# A nanobody against a Streptomyces OmpR/PhoB-type domain

The target was an OmpR/PhoB-type domain-containing protein from Streptomyces, possibly represented here by a single domain. The site was mostly helical, with adjoining loops and a little strand, and the binder was a nanobody of 114 residues.

Target sequence: MLVARLRALARRAAAVAPPVLAGSDLSLDVAGRVCRRAGARVELTPREFAVLELLARRAGQAVSKTDLLYHAWPDEAVDPNLVEAHVSALRKKVDAAFHRKSLQTVRGIGYRLVDDRERD

Starting nanobody: QVQLQESGGGLVQAGGSLRLSCAASGSISDNDIVGWYRQAPGKQREFVAISADGDTFYAGSVKGRFTISRDNAKNTVYLQMNSLEPEDTAVYYCNVEQGAGAYWGQGTQVTVSA

Predicted complex (target, then binder):
Amino acid sequence: MLVARLRALARRAAAVAPPVLAGSDLSLDVAGRVCRRAGARVELTPREFAVLELLARRAGQAVSKTDLLYHAWPDEAVDPNLVEAHVSALRKKVDAAFHRKSLQTVRGIGYRLVDDRERD
Amino acid sequence: QVQLQESGGGLVQAGGSLRLSCAASGSISDNDIVGWYRQAPGKQREFVAISADGDTFYAGSVKGRFTISRDNAKNTVYLQMNSLEPEDTAVYYCNVEQGAGAYWGQGTQVTVSA
């Protein structure tokens, strides 16, 4: 957990994108719809990108399944299981493939993105 | 681009079973998210079943009665529907999320008579 991360984001003058965790190797370019982990491009579907985007914008905070649904599925009659399915797929793509555990389940609430190279 | 074609719909009496198939024009892998949705007249399309990363998820109204499965060697997704009820009457759509895209079939009609 560290304050240095927010300063780095403010200074890079990067594309208009949600903040990434400072010191993390995960980045999102929202305008370009590009996700990278450890320098490698990670191909995400539109729904996977939308879910990860909100989690990244609120990094370190628990985000409810309801908020994720309204963000990624705004015009559909939907079920929280859609979020569960997409978080499972995201974990494979951005965590398991890189031996990381940055996408956490927060029991009773939803999900949280953290920098797992630091303590919990 | 992936093209999807559903089949196996039809008319069935309540309590009966149907198996829907969705044939994909390209390869389907375990990394792809596959699913079934349905739309009854005058209603929004609603989630039925989804398979992602080896896990399966179901809408509450169909859990225990419907089973999603896939055969990647045949590039096909299935929906086994048991204990059908008139409320299951709808057009059923296959959905595949692959790469940077999401693809839909044209749908197959399922009609469950009382």

All structures and binding effects described here came from prediction, and none was measured. Numbering is sequential along each chain and follows no antibody scheme. Every design carried one nanobody mutation and was compared with the running best, initially the starting sequence.

## CDR3 beside target T45 and P46

The first design carried G101F, in CDR3, where the glycine only grazed target T45 and P46. The modelled interaction was essentially unchanged. Phenylalanine made the same marginal contact, so its ring seemed to find little surface to cover.

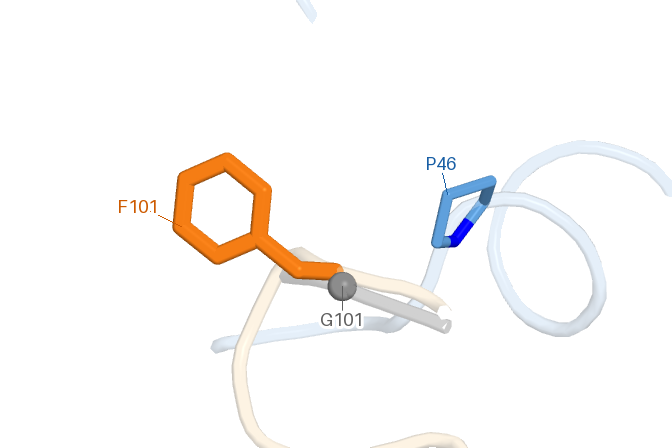
G101F near target P46, with the old side chain in gray, the new one in orange and target residues in blue. Here and below, any dashes link polar atoms that lie close in one sampled model; the text follows the consensus of the predictions, so the two can differ.

G101Y replaced the same lightly touching glycine with tyrosine. This design was about level by the score, and the starting sequence remained the running best. Tyrosine also just brushed T45 and P46. A backbone hydrogen bond appeared between nanobody framework residue F47 and target A77, without evident benefit.

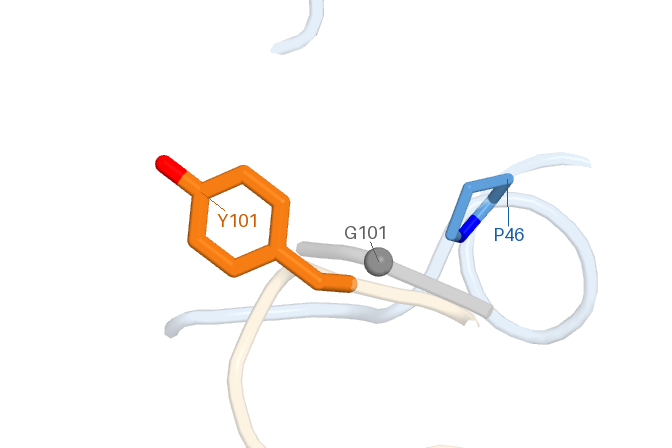
G101Y near target P46.

E97D shortened a CDR3 glutamate that hydrogen-bonded to target T45 and H86 and lay against both of them and R47. The mutation was computed to be strongly unfavorable, and the variant could not be placed reliably on the target. Aspartate keeps the charge but is one methylene shorter, so reach probably mattered here.

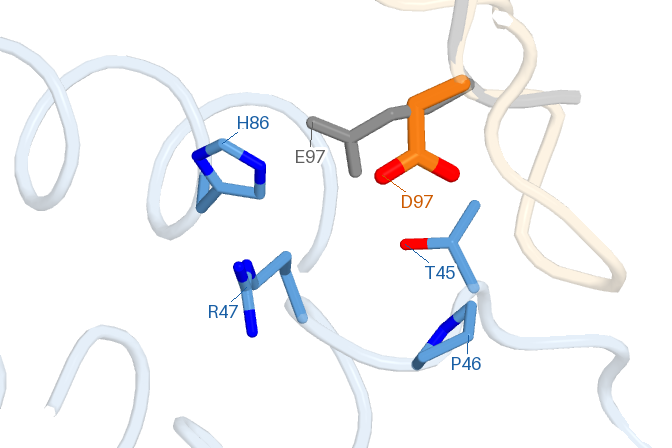
E97D laid onto the earlier design's pose, with target T45, P46, R47 and H86.

## CDR2 and CDR1 along the target helix

A52P changed a CDR2 alanine that rested on target A85. The design was superior by the score and became the running best. Proline covered A89 as well as A85, nanobody N31 gained packing and a backbone hydrogen bond with target K93, and nanobody F57 reached target S88. Nanobody D53 stopped packing against target K92, and G99 lost its backbone bond to target T45. The ring probably filled space over the small alanines while stiffening the loop.

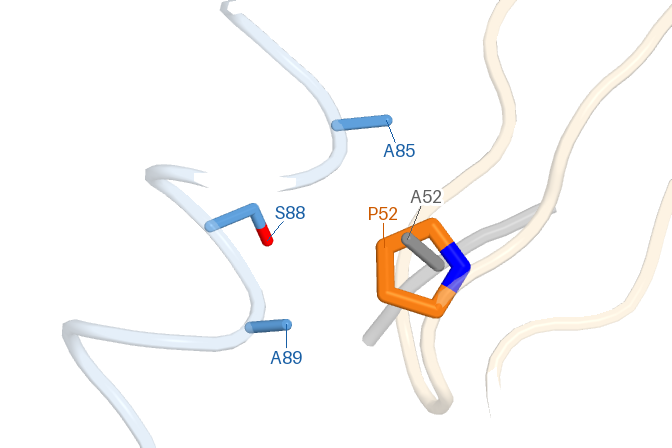
A52P with target A85, S88 and A89.

F57Y added a hydroxyl to the CDR2 phenylalanine lying across target N81, E84, A85 and S88. Its computed effect was neutral, and F57 stayed. Tyrosine held N81, E84 and A85 but not S88. The nanobody regained its D53 and G99 contacts while N31 let go of target K93, so gains and losses may have cancelled.

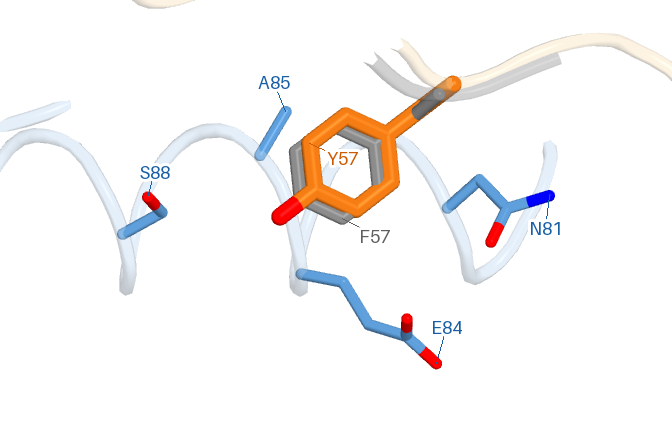
F57Y with target N81, E84, A85 and S88.

F57Q exchanged that same ring, spread over the helix from N81 to S88, for a flexible amide. The modelled interaction got weaker. Glutamine packed only against N81, and new contacts elsewhere, including nanobody D55 against target S88, did not compensate. Lost coverage of the helix was the likely cause.

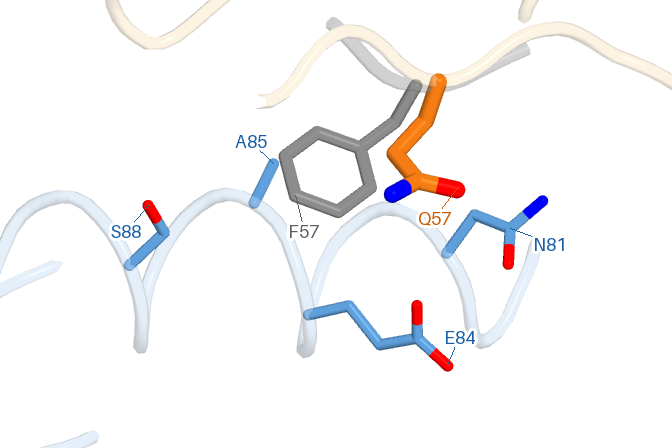
F57Q with target N81, E84, A85 and S88.

Next came F57V, which put a small, branched hydrophobe in place of the helix-covering ring. It was far inferior by the score. Valine reached only N81, while nanobody P52 lost target A89 and N31 lost target K93. Even a new salt bridge from nanobody E97 to target R47 did not offset this, suggesting that hydrophobicity without breadth was insufficient at position 57.

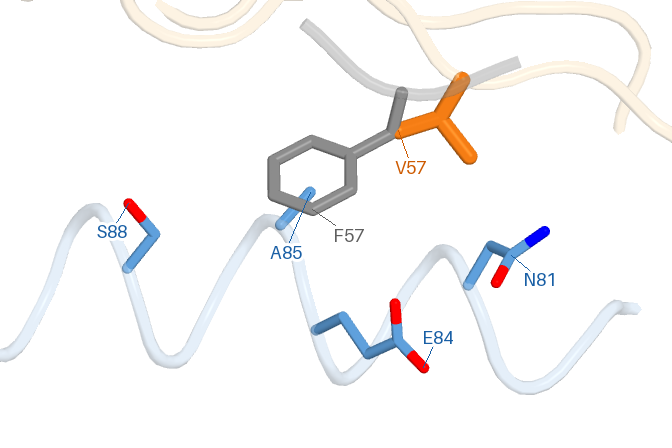
F57V with target N81, E84, A85 and S88.

In CDR1, I33K replaced an isoleucine nestled against target E48, H86 and A89. The computed effect was highly unfavorable, with no dependable pose. Although E48 might seem to invite a positive charge, a long, charged side chain probably fitted poorly in the space that the compact isoleucine had filled.

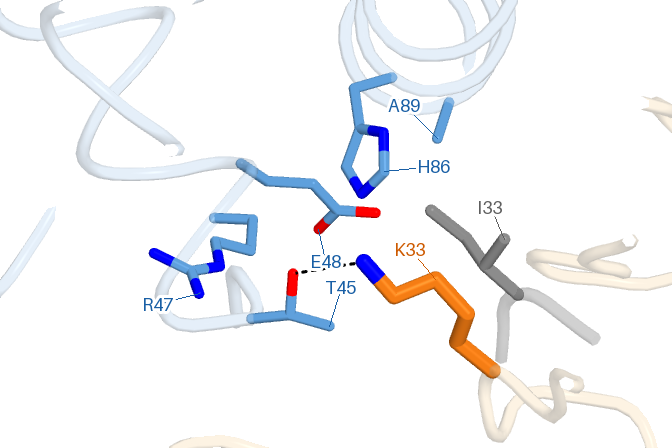
I33K with target T45, R47, E48, H86 and A89.

F57H tested a smaller, more polar ring against the phenylalanine's partners, target N81, E84, A85 and S88. This design was inferior by the score. Histidine kept the same partners as tyrosine had, and CDR3 gained backbone hydrogen bonds to target T45 and E43, so the contacts alone did not explain the decline. Its ring may simply have buried less nonpolar surface.

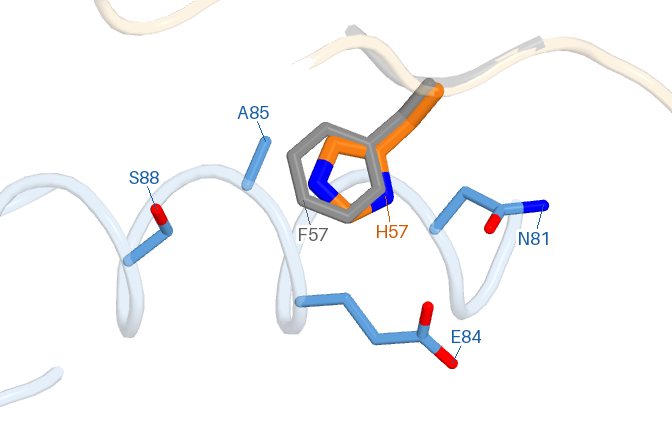
F57H with target N81, E84, A85 and S88.

## Between the helix and the T45 loop

E97T placed a short, neutral side chain where the CDR3 glutamate linked target T45 and H86 and leaned on R47. The modelled interaction became much weaker, and no trustworthy pose emerged. Threonine can form hydrogen bonds but, like aspartate, probably could not span the distance.

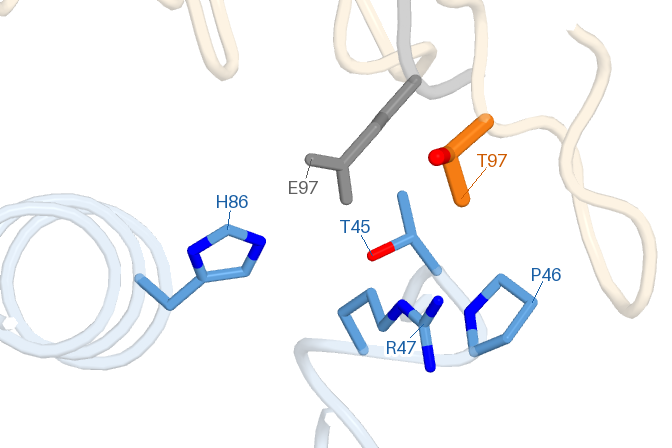
E97T with target T45, P46, R47 and H86.

## The helix face from N81 to K93

P52G removed the CDR2 proline ring that sat on target A85 and A89. The result was much inferior by the score. Glycine made no lasting contact and the nanobody shifted: N31 left target K93 and I33 left target E48, while framework residues picked up target R47 and A77. The order of proline, alanine and then glycine suggested that this position benefited from nonpolar bulk, rigidity or both.

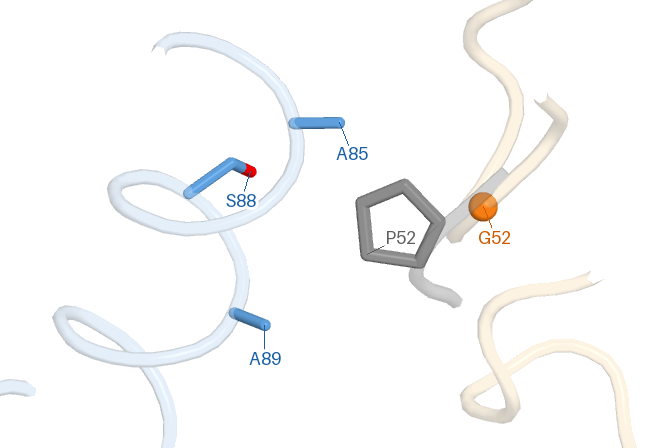
P52G with target A85, S88 and A89.

F57I offered a larger aliphatic group than valine in place of the ring over target N81, E84, A85 and S88. It was computed to be unfavorable. Isoleucine packed only on N81, and the pose moved, trading CDR1 contacts with target K93 and E48 for framework contacts with target R47, E76 and A77. A branched chain apparently could not stand in for a flat ring.

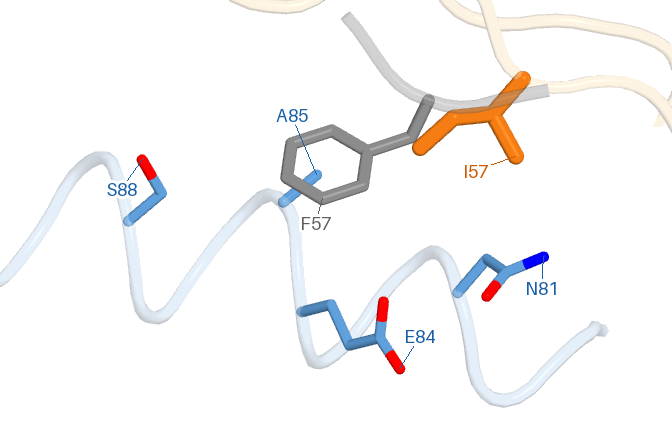
F57I with target N81, E84, A85 and S88.

D55N neutralized a CDR2 aspartate that hydrogen-bonded to target S88. The modelled interaction stayed about the same, and D55 was retained. Asparagine preserved the bond while a few other contacts rearranged, suggesting that the charge was dispensable in this design.

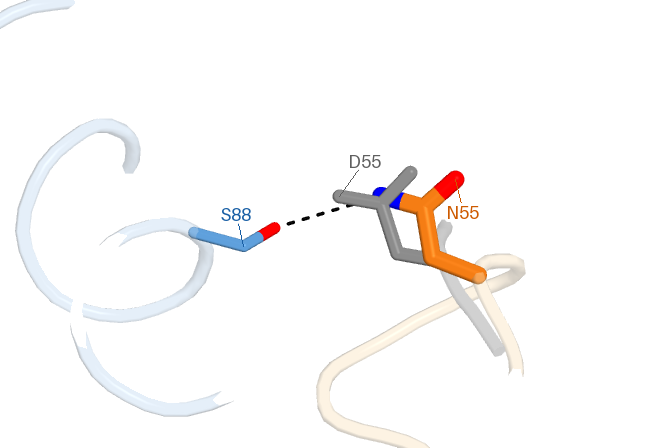
D55N with target S88.

I33T made the CDR1 residue against target E48, H86 and A89 smaller and more polar. By the score, this design was far inferior. Threonine scarcely reached E48 and A89 and no longer met H86, and nanobody N31 lost its packing on target K93. Together with the lysine result, this pointed to a need for a well-fitted hydrophobic side chain.

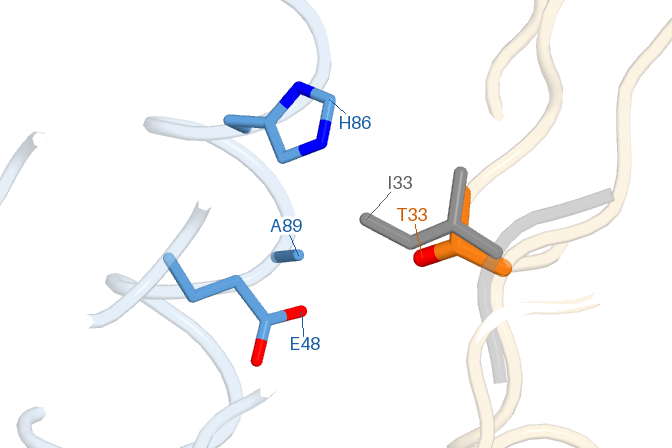
I33T with target E48, H86 and A89.

## CDR3 and CDR2 around the site

A102E introduced an acid at a CDR3 alanine that had no persistent contact with the target. The modelled interaction got stronger, and this design, with both A52P and A102E, became the running best. Glutamate formed a salt bridge with target R47. Other contacts did not change, making the charge pair the likely source of the gain.

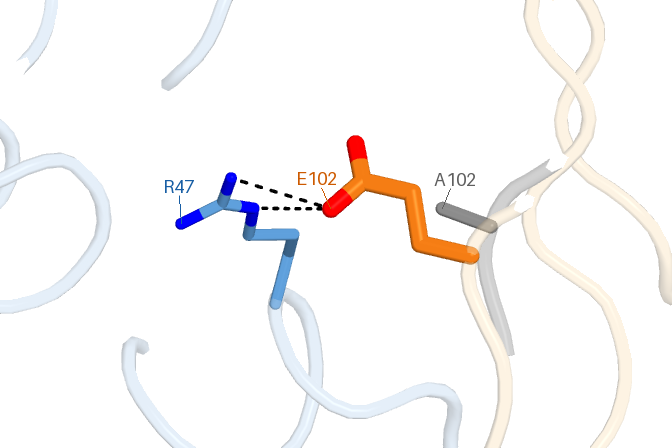
A102E with target R47.

F57Q was then repeated in the new background, where the CDR2 phenylalanine still covered target N81, E84, A85 and S88. The mutation was again computed to be unfavorable. Glutamine retained only N81, and packing was lost between nanobody P52 and target A89 and between nanobody N31 and target K93. The added salt bridge in CDR3 evidently had not made the ring expendable.

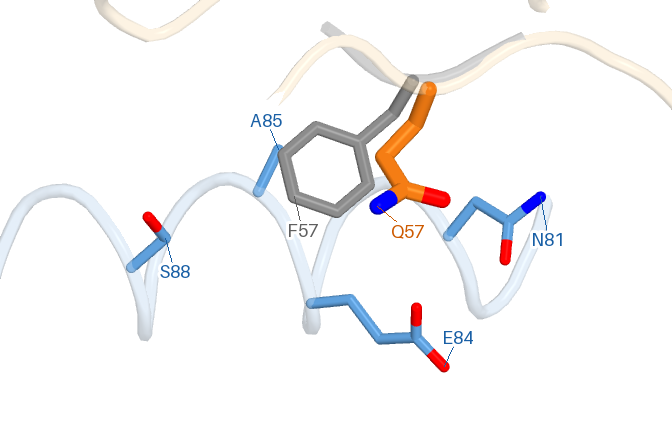
F57Q in the A102E background, with target N81, E84, A85 and S88.

E102W swapped the CDR3 glutamate paired with target R47 for a bulky aromatic residue. The modelled interaction weakened greatly. The salt bridge disappeared and tryptophan merely skimmed target E76, so its large surface apparently offered little in exchange for the lost charge.

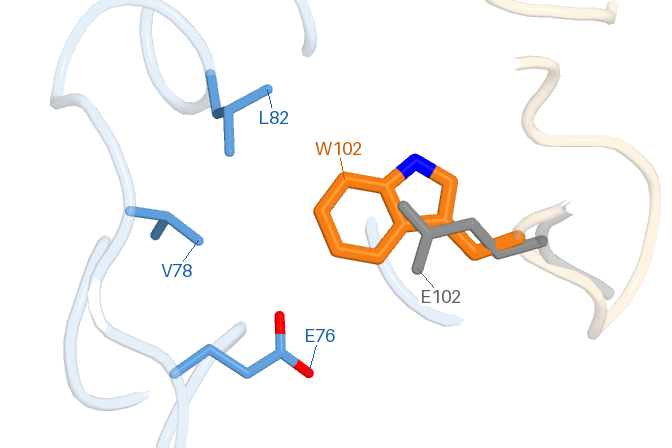
E102W with the old binder laid onto the new pose, showing target E76, V78 and L82.

G99Y added a side chain at a CDR3 glycine that only lightly touched target L44, T45 and P46. The mutation was computed to be favorable and was kept. Tyrosine packed against target E43, hydrogen-bonded to R41 and made a hydrogen bond involving backbone with R33. Unlike tyrosine at position 101, it reached a further patch of the target, which probably accounted for the gain.

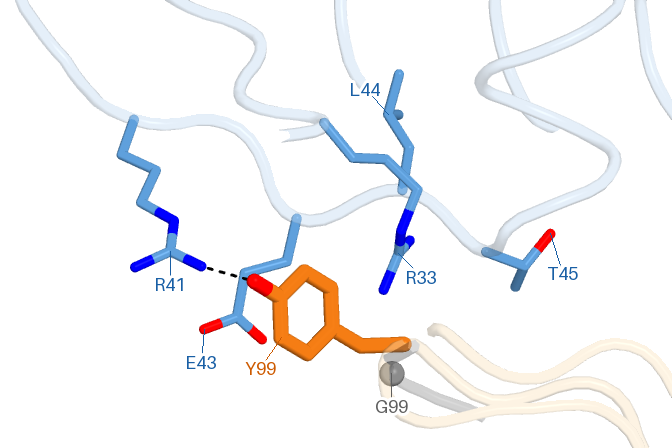
G99Y with target R33, R41, E43, L44 and T45.

## What the target wants from a binder

The best design overall combined A52P, A102E and G99Y. It was far superior to the start by the score, and its interface was predicted with confidence.

Final nanobody: QVQLQESGGGLVQAGGSLRLSCAASGSISDNDIVGWYRQAPGKQREFVAISPDGDTFYAGSVKGRFTISRDNAKNTVYLQMNSLEPEDTAVYYCNVEQYAGEYWGQGTQVTVSA

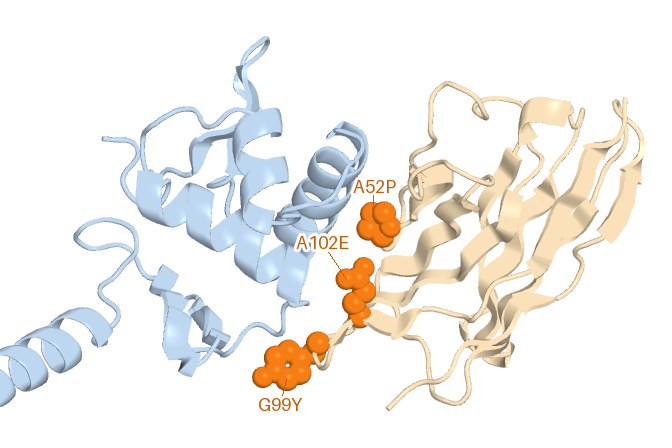
The whole final complex, with the target in pale blue, the nanobody in pale orange and side chains that differ from the start as orange spheres.

Along the target helix, the predictions favored close nonpolar packing: nanobody I33 against E48 and H86, P52 over A85 and A89, and phenylalanine or tyrosine at position 57 across E84 and A85. Nanobody F47 and I50 added packing around target L82, and N31, D53 and Y58 added backbone hydrogen bonds, though none of these positions was varied.

In CDR3, the predictions favored polar groups with enough reach: E97 linking target T45 and H86, E102 pairing with target R47, and Y99 extending to target R33, R41 and E43. Nanobody position 55 accepted either aspartate or asparagine as a partner for target S88, and aromatic residues at position 101 made little difference.

The predictions argued against shortening nanobody E97, placing lysine or threonine at 33, glycine at 52 or tryptophan at 102, and replacing the six-membered ring at 57 with a smaller, aliphatic or amide side chain.